Researcher: The target is a Kazal-like domain-containing protein from Schizophora: MSNKLFIVLSLMCAMFGTLNATGETECPQICPALYAPVCATDGKIFKEFSNSCELKSSNCRLERSSLKPYVATLMDWCSTELVENVEELLVKLNNLDIATPQCLKPCPMIYQPVCISNGKYRTLASNVCLMENINCALGKENNFKVLQDGTC

The starting design is an 87-residue minibinder: DEDIEEIIELIFRMFIETKRIMKEDGNPELYISGLMYLINIVIILRERLKNSKDNDGKSEKLLEYLRIMLREMMRDFREFFRDSPRN

The two are predicted to dock like this:
Amino acid sequence: MSNKLFIVLSLMCAMFGTLNATGETECPQICPALYAPVCATDGKIFKEFSNSCELKSSNCRLERSSLKPYVATLMDWCSTELVENVEELLVKLNNLDIATPQCLKPCPMIYQPVCISNGKYRTLASNVCLMENINCALGKENNFKVLQDGTC
Amino acid sequence: DEDIEEIIELIFRMFIETKRIMKEDGNPELYISGLMYLINIVIILRERLKNSKDNDGKSEKLLEYLRIMLREMMRDFREFFRDSPRN
């Protein structure tokens, strides 16, 4: 196992550990017969729901039974077995050629934090390269700027 | 490499958890920072797999999986800011 794998796994475990404590609210009850399909997953399987109301209703029943709820994702995940059928998926999605912005780049995993803001949100970027990627992703209307070196 | 498949699955699970927590807890600063970090990891993994010499069929499947995951991450990120215009 490489040092990079261990570092990545450690970060993922820390994020999972901090994200587990939430409360539950009242469930949605009756859903309309609207067909606006939603793909969802619990991280292992993918399931299609007829609409988002049915997803919320199913999740409420699962959580009351102490089972893991589903989270919405792209319909592409429900279309095929992606890991096993990549070439078949590519044929089906041929006109969905998705280009990521060319300005996105792999940033070094170096911790040189900066406090950044776009005027509405203030957050920490682990380094300036990550801020540049977020600006690339969002376009000029949501640009983040460095407020100060270090944490907020 | 069996380790890289496990890493990709863990990244996907963490991405799904960030969606849940933003929706339930409404902590936008943590969501922005966390998703930006996950996007960078996906970009790094794609570059590593593109430079790999082995397993043409398997590497191709994993590259497509990462491409679709990155697309969903980017779409979610852009949609988050669409509903929250900048001041």

Where does it sit?

Modeller: Every structure and binding outcome here comes from computation rather than experiment. Binder helices 2 and 3 cover a largely hydrophobic target surface including Leu104, Pro106, Tyr121, Leu130, Ile134 and Phe144. Helix 3 also reaches target Trp77 and Leu90, while helix 1 lies against target Thr41 and Val71.

Researcher: Is Met74Ile predicted to bind better, worse or the same as the start?

Modeller: Better, so it becomes the current lead. On helix 3, methionine touches target Pro101, Leu104 and Ala137; isoleucine keeps Pro101 and Ala137. A shorter, stiffer hydrophobic side chain may fit more easily, though contacts also change elsewhere, with helix 1 losing some packing.

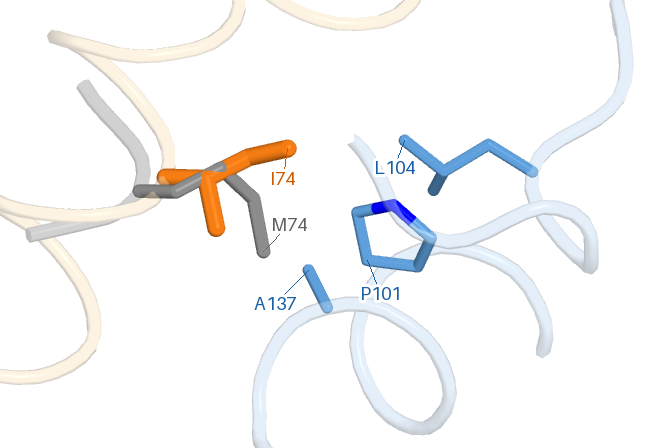
Met74Ile, with the old side chain gray, the new one orange, and target Pro101, Leu104 and Ala137 blue. Only one of the repeated predictions is pictured each time, with dashes for its possible hydrogen bonds; the text goes by what most predictions agree on, which may be fewer bonds.

Researcher: Does Arg75Lys hurt predicted binding?

Modeller: No, it is essentially unchanged, and the lead stays. This helix 3 arginine only grazes target Leu74, and lysine finds no steady partner in a shifted pose, so there seems little to lose.

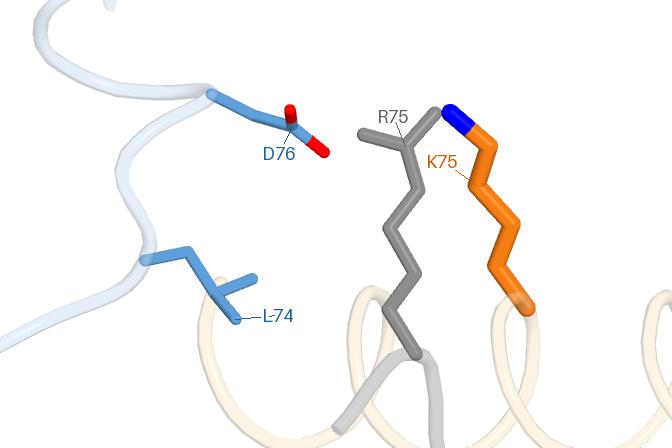
Arg75Lys with target Leu74 and Asp76.

Researcher: Is Met36Glu expected to bind worse?

Modeller: Yes, far worse. Methionine on helix 2 nestles against target Ala125, Leu130 and Ile134. The glutamate design cannot be placed reliably, but burying a charge among those nonpolar side chains is probably costly.

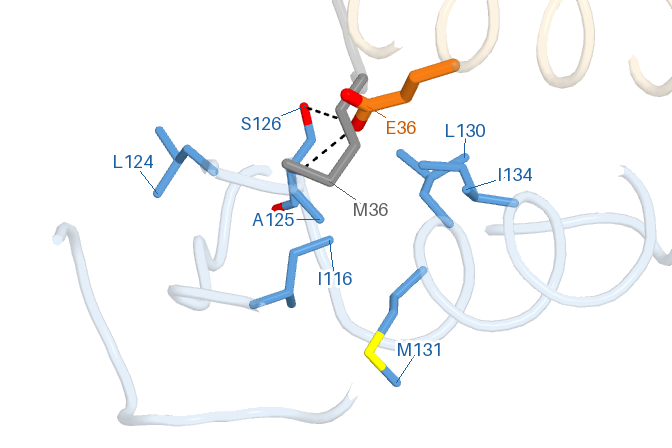
Met36Glu with target residues including Ala125, Leu130 and Ile134.

Researcher: What would you expect from Met36Ile?

Modeller: Expect roughly unchanged binding, so methionine stays. The pose shifts, and isoleucine keeps target Ile134 while exchanging Ala125 and Leu130 for Asn133. The site apparently tolerates another hydrophobic shape.

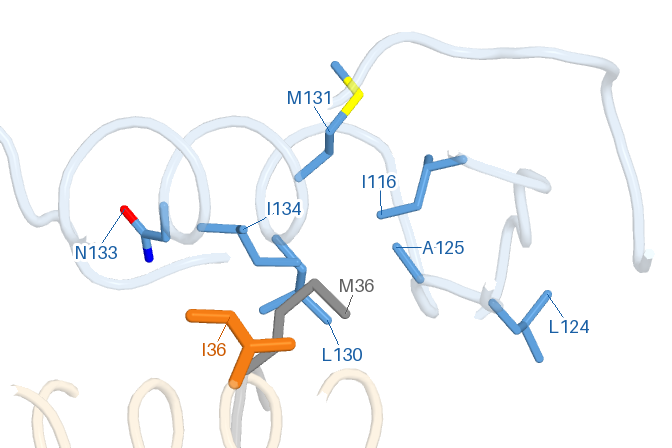
Met36Ile with target residues including Ala125, Leu130, Asn133 and Ile134.

Researcher: Is Met36Gln+Ile43Val better, worse or the same as the current lead?

Modeller: Worse in predicted binding, with no dependable pose. In the lead, Met36 occupies its hydrophobic patch and Ile43, also on helix 2, rests on target Leu104, Lys105 and Pro106. Glutamine adds polarity and valine removes bulk; either or both could be responsible.

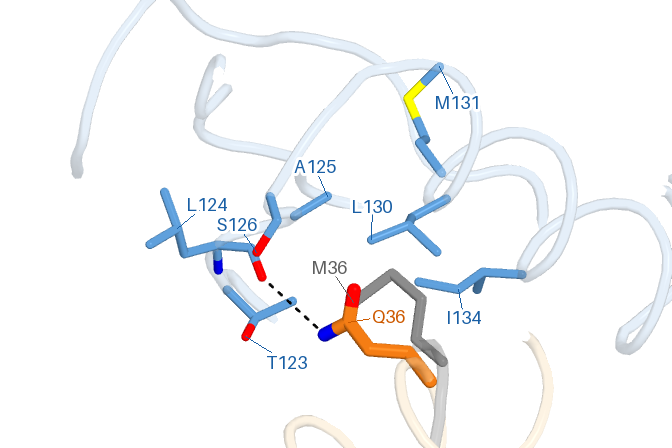
Met36Gln with target residues including Ala125, Leu130 and Ile134.

Researcher: Does Arg46Gln hurt?

Modeller: No, computed binding is essentially unchanged, and the lead stands. The pose moves, but neither side chain at this helix 2 position holds a target contact, which may be why the charge is dispensable.

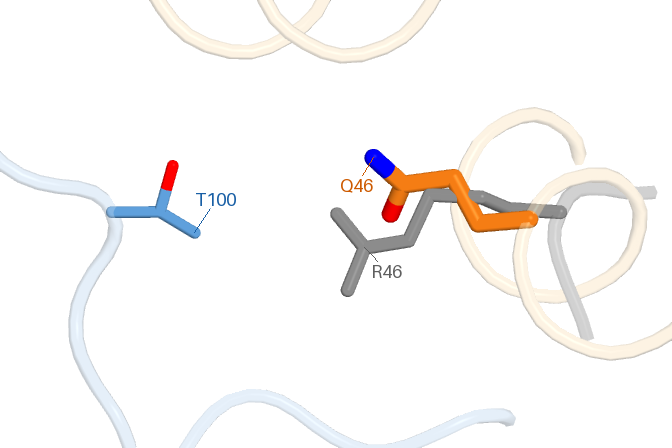
Arg46Gln with target Thr100.

Researcher: Is Glu47Thr predicted to bind worse?

Modeller: No, about equally, so it is not kept. Glutamate on helix 2 leans on target Pro106, which threonine only brushes in a shifted pose. That packing seems to contribute little.

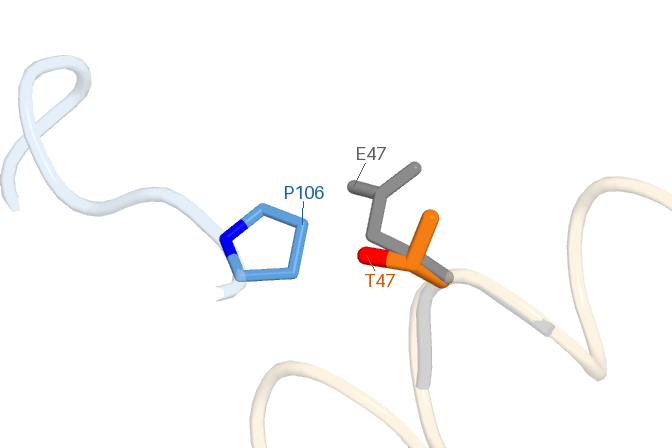
Glu47Thr with target Pro106, the old binder overlaid on the new pose.

Researcher: What would you expect from Leu70Ala?

Modeller: Expect weaker binding, likely. Leucine on helix 3 lies against target Thr100 and Leu104. The new design's placement is uncertain, but alanine is probably too short to replace that packing.

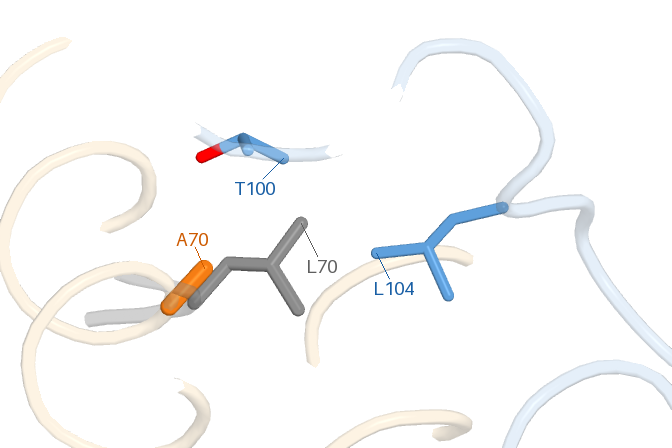
Leu70Ala with target Thr100 and Leu104.

Researcher: How does Arg13Ala compare with the current lead?

Modeller: Its predicted binding is worse. This helix 1 arginine sits near target Lys68, so removing a like charge might seem helpful. Yet the alanine design has no reliable pose, and the contacts do not explain the loss.

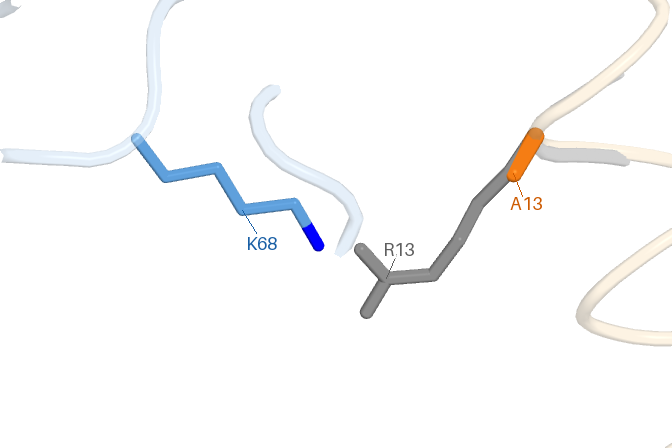
Arg13Ala with target Lys68, the variant overlaid on the earlier design's pose.

Researcher: Does Arg20Leu hurt?

Modeller: No, modelled binding is essentially unchanged, so arginine stays. On helix 1 it skims target Tyr70 and Val71, whereas leucine settles against Pro69 and Val71. The shifted pose restores other helix 1 packing but separates binder Tyr65 from target Leu90, so gains and losses may cancel.

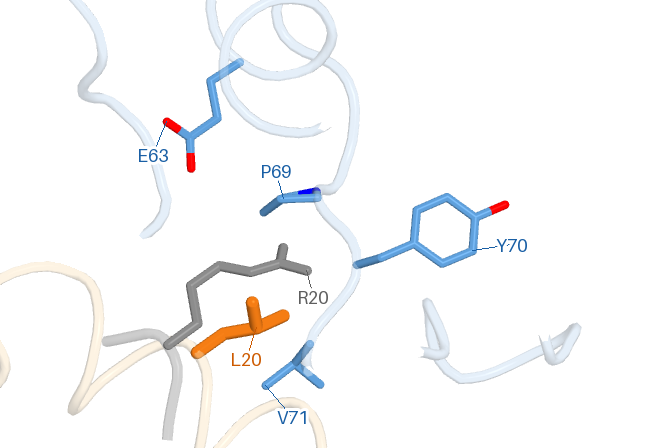
Arg20Leu with target Glu63, Pro69, Tyr70 and Val71.

Researcher: Is Arg71Lys expected to bind worse?

Modeller: No, better, and it joins Met74Ile in the current lead. On helix 3, arginine touches target Ile98, while lysine meets Leu96. The pose shifts, bringing binder Phe12 against target Gly43 and Phe46. Both side chains are positive, so lysine's slimmer tip may be what helps.

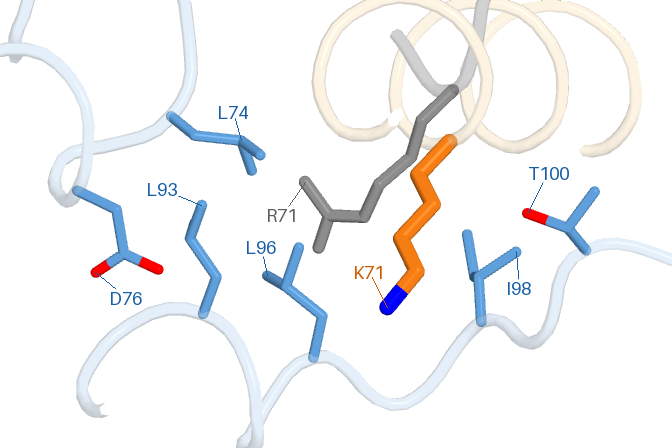
Arg71Lys with target residues including Asp76, Leu96 and Ile98.

Researcher: What would you expect from Pro85Gly?

Modeller: Expect weaker binding, likely, so proline stays. Either residue in this loop only grazes target Lys120, which explains little. Glycine may loosen the binder's tail, and some helix 1 contacts disappear, including binder Lys19 against target Val71.

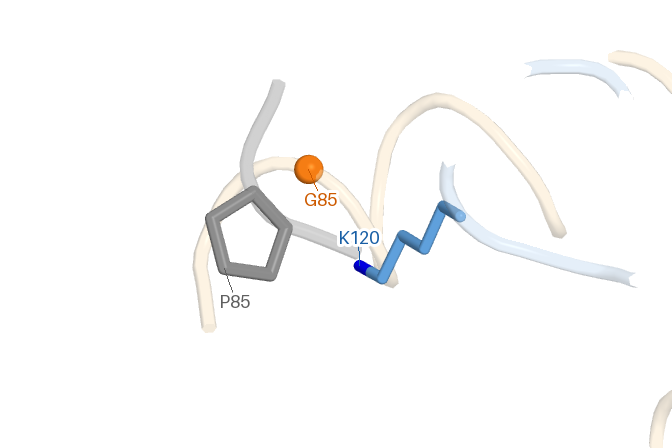
Pro85Gly with target Lys120.

Researcher: Is Glu29Val better, worse or the same as the current lead?

Modeller: Far worse in predicted binding. Glutamate on helix 2 touches target Thr123 and hydrogen-bonds to it through the backbone. Valine keeps the touch but loses the bond. Binder Ile32 also leaves Thr123, and binder Ser33 loses its hydrogen bond to the backbone of target Leu124. Valine branches close to the backbone, which may disturb how the helix meets this strand.

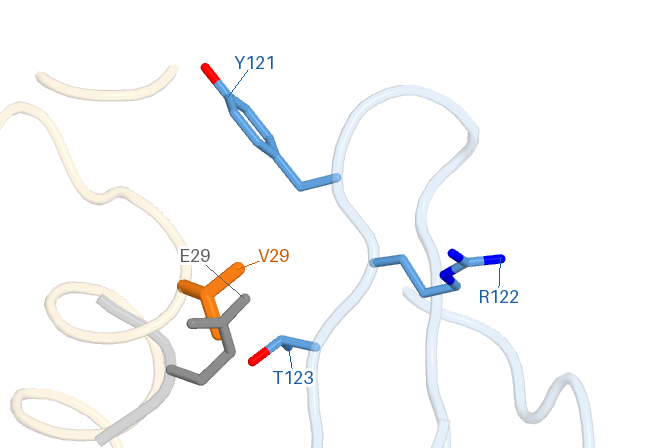
Glu29Val with target Tyr121, Arg122 and Thr123.

Researcher: Does Ile68Gly hurt?

Modeller: No, it helps predicted binding and enters the current lead. Isoleucine on helix 3 presses on target Trp77 and Leu93, while glycine scarcely reaches Leu93 and Asn94. Lost packing does not explain a gain, but the pose shifts, so removing bulk may let the helix settle more favorably.

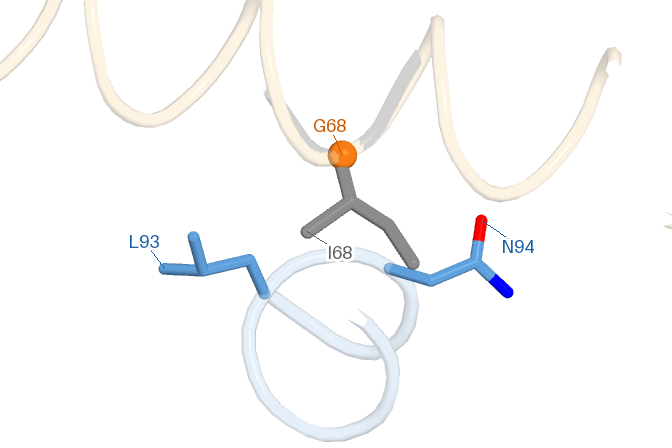
Ile68Gly with target Leu93 and Asn94, the old binder overlaid on the new pose.

Researcher: Is Tyr65Met predicted to bind worse?

Modeller: No, better, and it is carried forward. One helical turn from binder Gly68, tyrosine makes only glancing contact with target Leu90 and Asn94. Methionine fits against target Glu87 and Leu90, perhaps because a flexible chain follows that target helix more closely than a rigid ring.

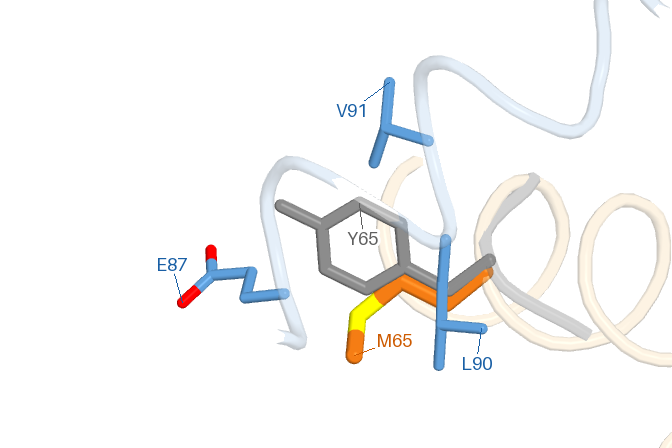
Tyr65Met with target Glu87, Leu90 and Val91, the old binder overlaid on the new pose.

Researcher: What would you expect from Glu24Arg+Phe81Ile?

Modeller: Expect stronger binding, probably, and both are kept. Position 24 on helix 1 has no steady target partner before or after. On helix 3, isoleucine retains phenylalanine's contacts with target Tyr121, Leu138, Asn142 and Phe144. Elsewhere, binder Met36 gains target Ile116. The smaller side chain may allow closer seating, or the charge reversal may help indirectly; their effects cannot be separated.

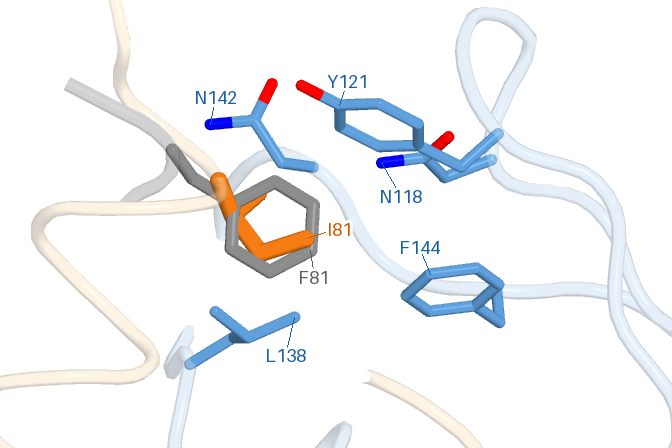
Phe81Ile with target Asn118, Tyr121, Leu138, Asn142 and Phe144.

Researcher: Which design is best overall?

Modeller: Glu24Arg+Tyr65Met+Ile68Gly+Arg71Lys+Met74Ile+Phe81Ile, which has a confidently modelled interface and is predicted to bind far better than the start. Its sequence is: DEDIEEIIELIFRMFIETKRIMKRDGNPELYISGLMYLINIVIILRERLKNSKDNDGKSEKLLEMLRGMLKEMIRDFREFIRDSPRN

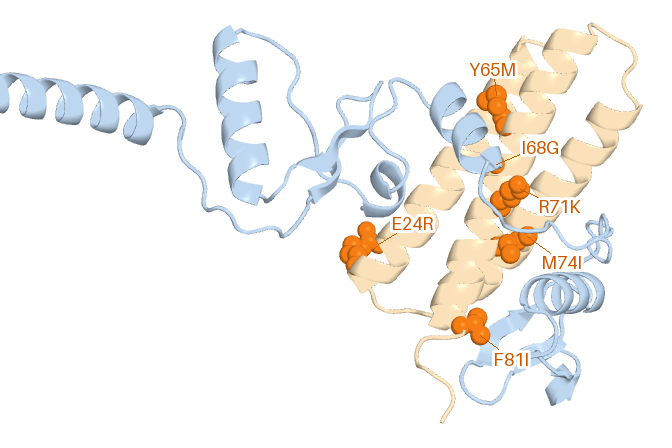
The final complex, with the target pale blue, the binder pale orange and side chains that differ from the start as orange spheres.

Researcher: What does this target want from a binder?

Modeller: The predictions favor a hydrophobic center: methionine or isoleucine at binder position 36 against target Ile134, leucine at 70 against target Thr100, and isoleucine at 74. Binder Ile43 covers target Leu104 and Pro106, while binder Phe77 and Ile81 share target Leu138, though none of those three is tested alone. Around this packing, binder Glu29, Asn40 and Arg78 make hydrogen bonds with target Thr123, Cys107 and Ala137, respectively.

Facing the target stretch from Glu87 to Leu96, the predictions favor flexible methionine at 65, glycine at 68 and lysine at 71, which in the final design hydrogen-bonds to the backbone of target Asn94 and Leu96. The mutations tried at binder positions 20, 46, 47 and 75 make little difference.

Above all, the predictions argue against glutamate at 36 and valine at 29. They also disfavor alanine at 13 or 70, glycine at 85, and the pair Met36Gln+Ile43Val.